Interviewer: The target is a DUF302 domain-containing protein from Bacillota: MDVKEKMAEHEIDFKTNFMILEVCNPQTANEVLSAHIEVGYFLPCKVVVYEKDEEVFIGTAKPGMLIGMMGYEDLNHIAMGVENVLIEAIDAAV

The starting binder is a nanobody: EVQLQASGGGLVQAGGSLRLSCAASGSDFSSYDYAWYRQSPGKERELVAKSYYGGTDYADSVKGRFTISNDAAKNTVDLQMNSLKPEDTAVYYCNAADALFVYRGRRGTDVWGQGTQVTVSS

The two are predicted to dock like this:
């Protein structure tokens, strides 16, 4: 989703270039939702691309932190696996 | 911004132990996830151990031998290294990354300490 374009459709002058990219592994989603359906509040995983101070950034919230905060210790290994894949993808895109 | 100072390296016989320490200063300790990496000559820097909100991760080559631990009261992140092998010989680096977000711009956003040399003799 291009946030500036979306805001302009509603006549809002959003000043920042900001993109939201959904990233989805359906097998992982089925596994985590089957164990703890409330993980769905964080799905789909998102990567954002935005401008700040004339520089382009790409980033995401850490799945390991999110799952750890919820206390779902049985999902920690899955969350860290997803986080590591996202780190590798982000590092490759820059 | 956090600053990292690594220490505790040295020469040790195979089968011995060392404890590395990384002192964090200049920012709130809990705002970061901490890790230890190592680099042997001719190889890429590799993750050894990582500490995060939900637990710890280890490279397969060190599982059961190395332990990462945080001490928020002392602002330190330690790596206890037991049953050392010559293959563990490397420069060890501590690393701090934002605890909440992975993000990258033109350059990396992690903070790195100076390396400390670990040499394991046979």
């Amino acid at each position: 989703m291009d946030v500036k374009e979306k805001m302009a459709e509603h006549e809002i002058d959003f000043k920042t270039n900001f993109m939201i990219l959904e990233v989805c592994n359906p097998q992982t989603a089925n596994e985590v939702l089957s164990a703890h359906i409330e993980v769905g509040y964080f799905l789909p995983c998102k990567v954002v691309v935005y401008e700040k101070d004339e520089e382009v950034f790409i980033g995401t919230a850490k799945p390991g932190m999110l799952i750890g905060m919820m206390g779902y210790e049985d999902l920690n290994h899955i969350a860290m696996g997803v986080e590591n894949v996202l780190i590798e993808a982000i590092d490759a895109a820059v | 911004e956090v600053q990292l100072q690594a220490s505790g390296g040295g020469l040790v016989q195979a089968g011995g132990s060392l404890r590395l320490s990384c002192a964090a200063s200049g920012s709130d300790f809990s705002s970061y996830d901490y890790a230890w990496y190592r680099q042997s000559p001719g190889k890429e820097r590799e993750l050894v151990a990582k500490s995060y909100y939900g637990g710890t991760d280890y490279a397969d080559s060190v599982k059961g031998r190395f332990t990462i631990s945080n001490d928020a009261a002392k602002n330190t992140v330690d790596l206890q290294m037991n049953s050392l092998k010559p293959e563990d010989t490397a420069v060890y680096y501590c690393n701090a990354a934002d605890a909440l977000f992975v993000y990258r711009g033109r350059r990396g956003t992690d903070v790195w300490g100076q390396g400390t040399q670990v040499t394991v003799s046979s």

Where do they meet?

Designer: The nanobody's CDR3 loop pairs backbone to backbone with the target strand running from Ile58 to Lys62 and reaches the helix carrying Ile87, Ile90 and Asp91. CDR2 lies against target helices around Met65 and Met80. Numbering is sequential along each chain, not an antibody scheme. All structures and binding effects here are predictions, not laboratory measurements.

Interviewer: The first step is Tyr53Leu + Ala97Tyr + Arg104Tyr. Tyr53 rests on target Met65, Gly68 and Met69, and Ala97 grazes target Lys62. Arg104 bonds to the target's Ile58 backbone, lies on Ile90 and Val94, and forms a salt bridge with Asp91. What happens?

Designer: This design is far less likely to bind, by the model. No reliable pose emerges, so there are no new contacts to read. Losing arginine's charge pairing could matter, but any of the replacements might be responsible.

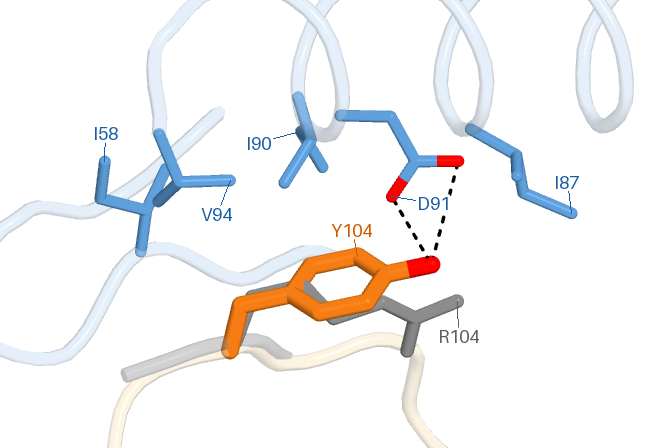
Arg104Tyr near target Ile58, Ile90, Asp91 and Val94, with the old side chain gray, the new one orange and target residues blue. The close-ups each come from a single predicted structure, whose polar contacts are dashed; the text follows the consensus of the predictions, so the two can differ.

Interviewer: What about Ala97Asp + Leu100Val + Val102Ile? Ala97 grazes target Lys62, Leu100 touches target Met65, and Val102 sits against the target's Lys62, Ile87 and Ile90.

Designer: That is expected to help, and it becomes the baseline. Asp97 forms a salt bridge with Lys62, while Ile102 extends its packing to target Thr60 and Leu86. Val100 gives up Met65 but keeps its backbone bond. Charge pairing and a better-filled hydrophobic patch plausibly share the credit.

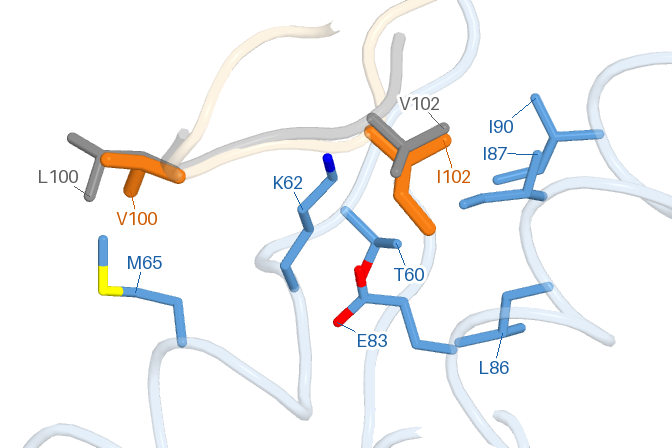
Val102Ile and Leu100Val beside target Lys62, Met65, Leu86, Ile87 and Ile90.

Interviewer: Next comes Val100Thr + Phe101Glu + Tyr103Val + Gly105Arg. Val100 bonds to the target's Lys62 backbone and Phe101 covers its Ala61, while Tyr103 and Gly105 only skim the strands.

Designer: The model expects this to hurt. Arg105 pairs with target Glu55 and Thr100 reaches Met65, but Glu101 hardly touches the target and Val103 stays marginal. Trading an aromatic cover for a charge over nonpolar Ala61 may outweigh the gains.

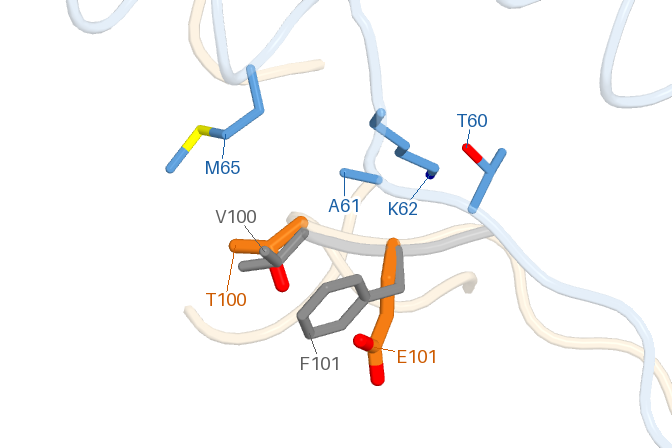
Val100Thr and Phe101Glu with target Thr60, Ala61, Lys62 and Met65.

Interviewer: And Asp57Tyr + Asp97Gly + Tyr103His? Asp57 touches target Met80 and hydrogen-bonds to Asn84, Asp97 pairs with target Lys62, and Tyr103 skims the strand.

Designer: Binding becomes less likely, by the model. Tyr57 lies on target His77 and Met80 without the Asn84 bond, and His103 bonds to target Tyr50 and touches Phe57. Gly97 cannot make the salt bridge, which is a plausible cost.

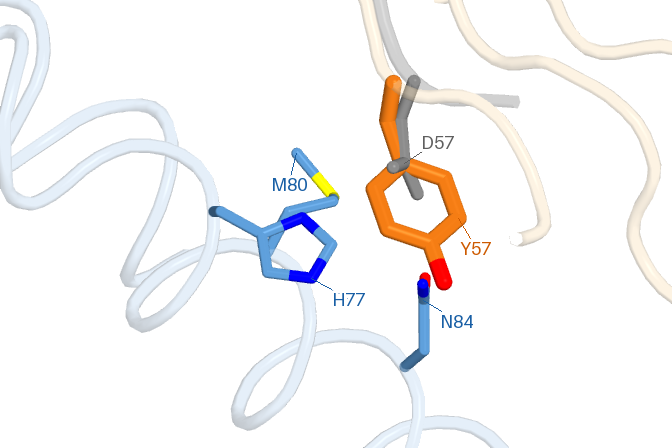
Asp57Tyr beside target His77, Met80 and Asn84.

Interviewer: How does Asp57Tyr + Gly105Ser + Gly108His fare? Asp57 has those same contacts, Gly105 brushes the target near Phe57, and Gly108 has no steady partner.

Designer: It is more likely to bind, by the model, and is carried forward. Tyr57 packs on target Met80. Ser105 hydrogen-bonds to target Glu55, both Ser105 and His108 lean on target Phe57, and binder Arg107 gains a salt bridge with Glu55. The new side chains seem to use surface that the glycines leave bare. This result also makes Tyr57 a less likely culprit in the previous step.

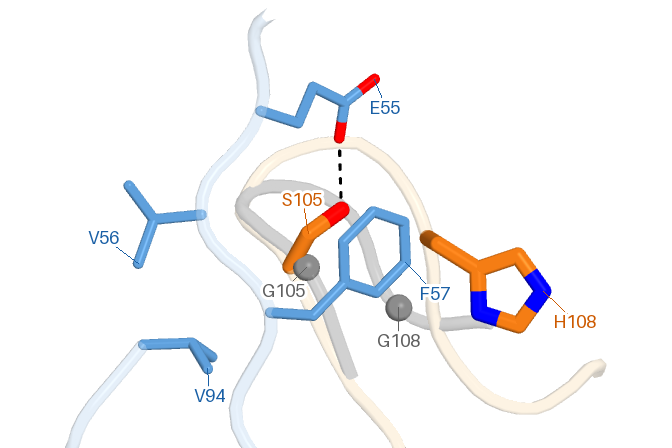
Gly105Ser and Gly108His with target Glu55, Val56, Phe57 and Val94.

Interviewer: Consider Tyr57Asp + Asp97Ala + Ile102Val. On the target, Tyr57 rests on Met80, Asp97 pairs with Lys62, and Ile102 fills the patch around Leu86.

Designer: Restoring these starting residues is expected to hurt badly. Asp57 only grazes Met80, Ala97 loses the salt bridge, and Val102 falls short of Leu86. The interface thins in several places at once, so the blame cannot be divided.

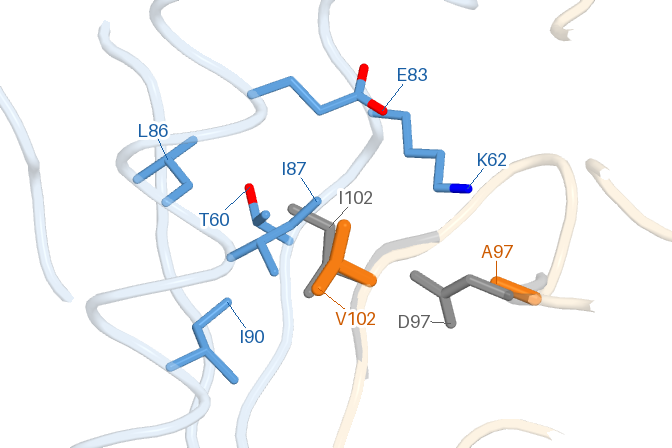
Ile102Val and Asp97Ala near target Lys62, Leu86, Ile87 and Ile90.

Interviewer: What of Tyr52His + Tyr103Asn + Arg106Ile? Tyr52 packs on target Gly64 and Met80, Tyr103 on target Phe57, and Arg106 now just brushes target Glu55 and Val56.

Designer: The predicted chance of binding is about the same, so the baseline stays. His52 keeps tyrosine's partners, Asn103 trades Phe57 for a hydrogen bond to target Tyr50, and Ile106 remains peripheral. Binder Thr56 gains a backbone bond to target Asn76 while Arg107 loses its salt bridge, so gains and losses may cancel.

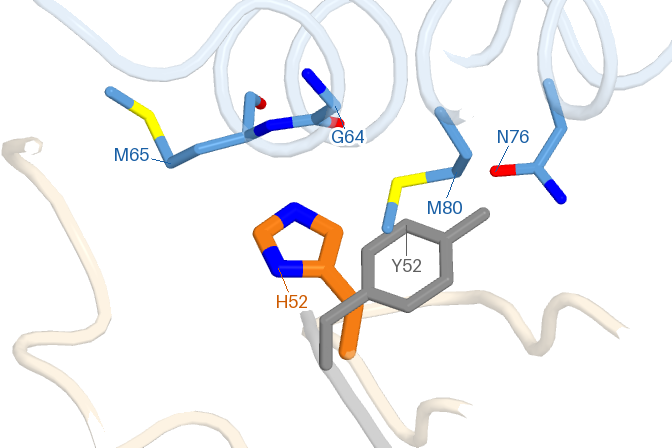
Tyr52His among target Gly64, Met65, Asn76 and Met80.

Interviewer: Then Tyr57Arg + Arg104Gln + Arg106Met? Tyr57 covers target Met80, Arg104 spans target Ile90, Asp91 and Val94, and Arg106 makes little contact.

Designer: By the model, binding is much less likely. Arg57 leaves Met80. Gln104 keeps the backbone bond but loses Ile90 and offers Asp91 only a neutral hydrogen bond. Met106 reaches Val94, yet other packing loosens. Arginine probably suits position 104 because its long stem covers nonpolar residues while its tip meets an acid.

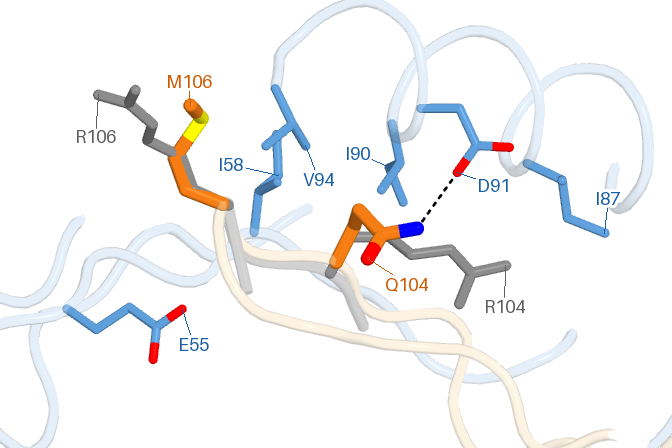
Arg104Gln and Arg106Met with target Glu55, Ile90, Asp91 and Val94.

Interviewer: Take Tyr53Phe + Ile102Glu + Arg104Thr. Tyr53 lies on the target's Met65 helix, Ile102 sits in its hydrophobic patch, and Arg104 pairs with its Asp91.

Designer: These are expected to hurt greatly, and the complex has no dependable pose. I can only infer that a carboxylate is costly among leucine and isoleucines, and that threonine lacks the reach and charge to pair with Asp91.

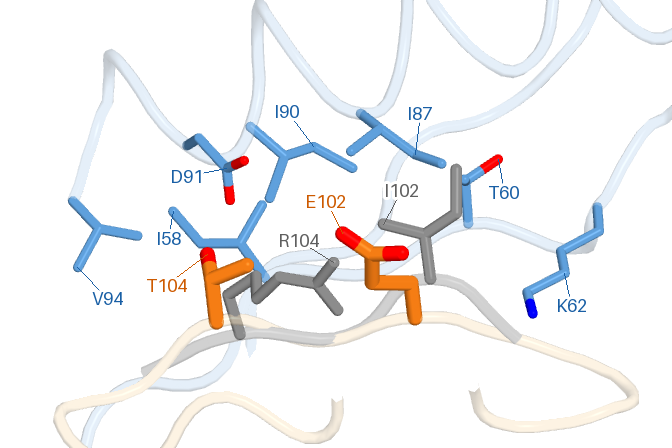
Ile102Glu and Arg104Thr near target Ile87, Ile90, Asp91 and Val94.

Interviewer: How about Tyr53Asn + Asp98Phe + Ala99Gln + Val100Met? Tyr53 packs on that same helix, Asp98 and Val100 make backbone bonds with target Lys62, and Ala99 grazes it.

Designer: The result is less likely to bind, by the model. The backbone bonds survive, Gln99 stays marginal, and Met100 reaches target Met65. However, Asn53 finds no steady partner and binder Phe101 slips off target Ala61. Bulkier residues may unsettle the loop, though no single cause stands out.

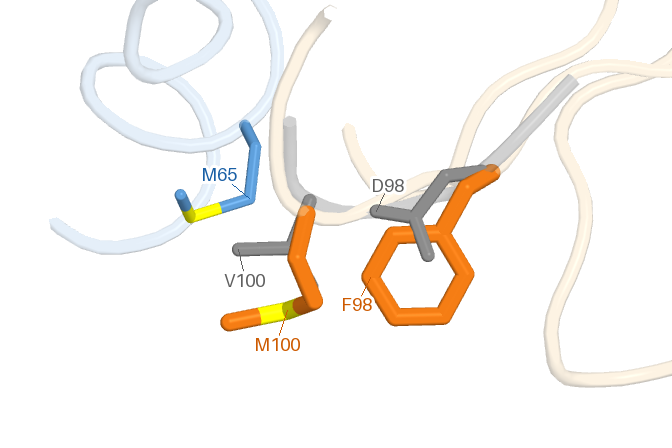
Val100Met and Asp98Phe with target Met65.

Interviewer: And Gly54Thr + Ala99Pro + Tyr103Ile? Gly54 has a backbone bond to target Asn76, Ala99 grazes target Lys62 and Met65, and Tyr103 touches target Phe57.

Designer: They are expected neither to help nor to hurt, and are not kept. Thr54 trades its bond for packing on target Gly68, Pro99 stays marginal, and Ile103 still touches Phe57. Binder Asp33 loses its salt bridge with Lys62 but also escapes the like charge of target Glu83, perhaps an even exchange.

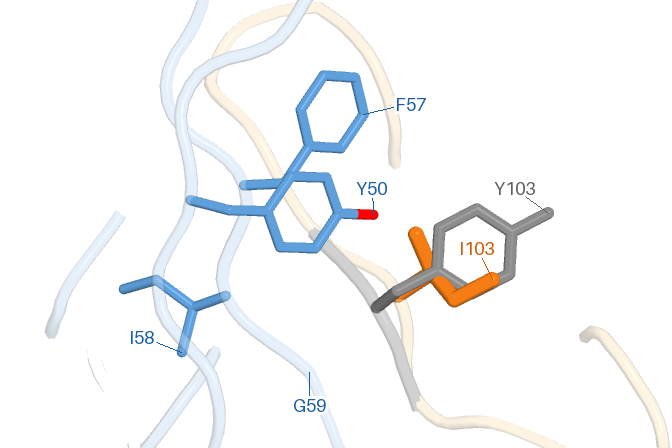
Tyr103Ile beside target Tyr50, Phe57, Ile58 and Gly59.

Interviewer: What follows from Tyr52His + Tyr53Gln + Tyr58Ala + Tyr103Asn? On the target, Tyr52 touches Gly64 and Met80, Tyr53 the Met65 helix, and Tyr103 Phe57, while Tyr58 has no steady contact.

Designer: The model expects them to help, making this the baseline. His52 keeps its packing and adds a hydrogen bond to target Asn76. Binder Thr56 also bonds to Asn76, and framework Leu47 meets target Asn84. Gln53, Ala58 and Asn103 touch little, so Tyr53's packing appears dispensable. The replacements at 52 and 103 were part of a neutral step earlier, so shedding bulk at 53 or 58 may let CDR2 settle better.

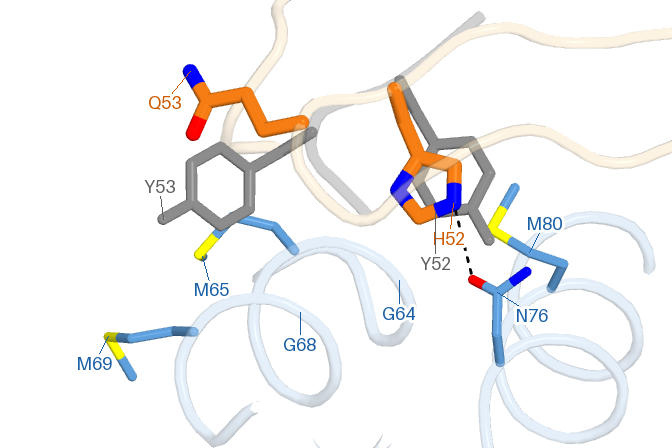
Tyr52His and Tyr53Gln with target Gly64, Met65, Gly68, Asn76 and Met80.

Interviewer: Now His52Tyr + Tyr57Asp + Asn103Gly. His52 bonds to target Asn76, Tyr57 covers target His77 and Met80, and Asn103 skims the strand.

Designer: This version is less likely to bind, by the model. Tyr52 still packs, but both it and binder Thr56 lose their bonds to Asn76. Asp57 keeps tyrosine's partners and even hydrogen-bonds to His77, while Gly103 hardly touches anything. The lost Asn76 bonds are a reasonable suspect.

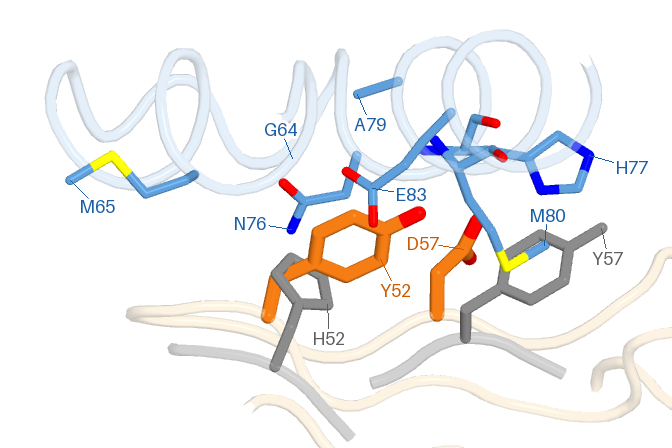
His52Tyr and Tyr57Asp near target Gly64, Asn76, His77 and Met80.

Interviewer: What about Asp33Tyr + Thr56Ser + Asn103Glu + Arg106Leu? Asp33 in CDR1 pairs with target Lys62, Thr56 bonds to target Asn76, and Asn103 and Arg106 make only glancing contact.

Designer: That combination is expected to hurt a great deal. Glu103 bonds to target Tyr50, and Leu106 packs on target Val56 and Val94. But Tyr33 and Ser56 have no steady partners, and binder His52 loses target Gly64 and Asn76. Extra CDR3 contacts apparently cannot make up for loosening the other loops.

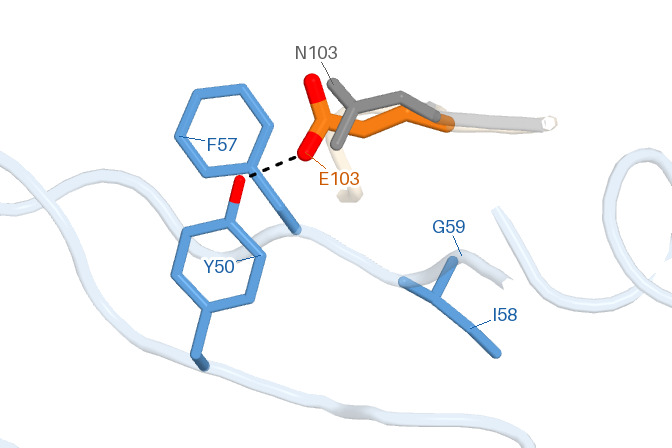
Asn103Glu beside target Tyr50, Phe57, Ile58 and Gly59.

Interviewer: Next is Gly54Leu + Asp98Leu + Val100Thr + Ile102Tyr. Gly54 brushes target Gly68 and Asn76, Asp98 and Val100 make backbone bonds with target Lys62, and Ile102 reaches target Leu86.

Designer: Binding is far less likely, by the model. The backbone bonds persist and Thr100 touches target Met65. Tyr102 hydrogen-bonds to target Asp91 but stops packing on Thr60 and Leu86, so its ring may fit the patch poorly. Leu54 lands on target Gly64 and Asn76, possibly displacing binder His52, which loses both.

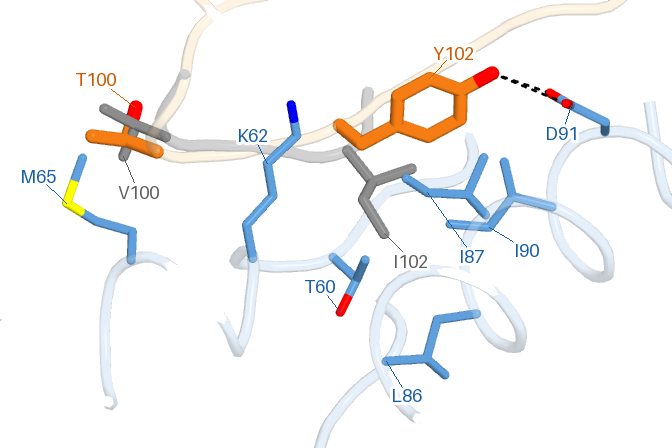
Ile102Tyr and Val100Thr with target Lys62, Met65, Leu86, Ile90 and Asp91.

Interviewer: And Tyr57Asp + Ala58Tyr + Asn103Leu? Tyr57 lies on target His77 and Met80, Ala58 grazes His77, and Asn103 skims the strand.

Designer: The model expects these to hurt. Leu103 gains target Phe57, but Asp57 keeps only Met80 and Tyr58 has no steady partner. Binder Leu47, His52 and Thr56 each lose contact, suggesting that a ring at 57 and a small neighbor seat CDR2 better.

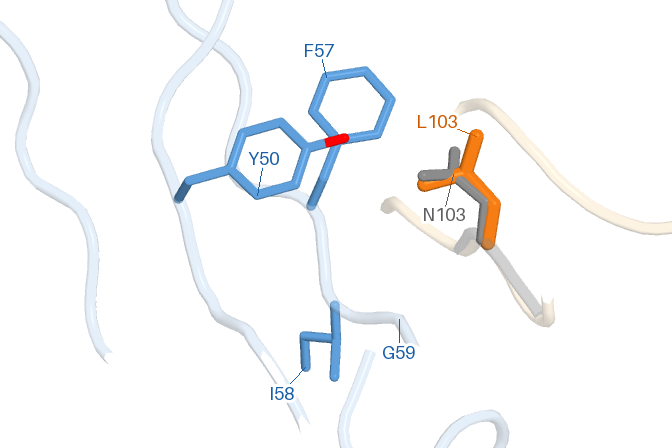
Asn103Leu beside target Tyr50, Phe57, Ile58 and Gly59.

Interviewer: Which design comes out best overall?

Designer: The baseline reached with Tyr52His + Tyr53Gln + Tyr58Ala + Tyr103Asn, which also carries Ala97Asp + Leu100Val + Val102Ile and Asp57Tyr + Gly105Ser + Gly108His. By the model, it is far more likely to bind than the start, with a confidently predicted interface.

Its sequence is: EVQLQASGGGLVQAGGSLRLSCAASGSDFSSYDYAWYRQSPGKERELVAKSHQGGTYAADSVKGRFTISNDAAKNTVDLQMNSLKPEDTAVYYCNADDAVFINRSRRHTDVWGQGTQVTVSS

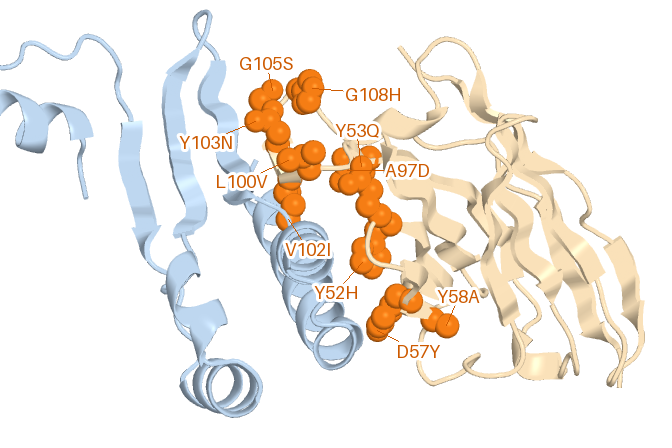
The whole final complex, with the target pale blue, the binder pale orange and side chains that differ from the start as orange spheres.

Interviewer: So what does this target want from a binder?

Designer: The predictions favor a CDR3 paired with the backbone of target Ile58, Thr60 and Lys62. Along it they favor isoleucine at 102 for the target's Leu86, Ile87 and Ile90, arginine at 104 for its Asp91, an acid at 97 for its Lys62, and an aromatic at 101 over its Ala61. Binder Ser105, Arg107 and His108 extend the interface to target Glu55 and Phe57.

In CDR2 they favor Tyr57 on target Met80, with His52 and Thr56 bonding to target Asn76, while binder Lys50 pairs with target Glu83. Positions 53 and 103 look more forgiving.

They weigh against charge or a ring at 102, losing Arg104 or Asp97, and gaining peripheral contacts at the expense of CDR2's fit. Because the replacements come in groups, each of these preferences remains an inference.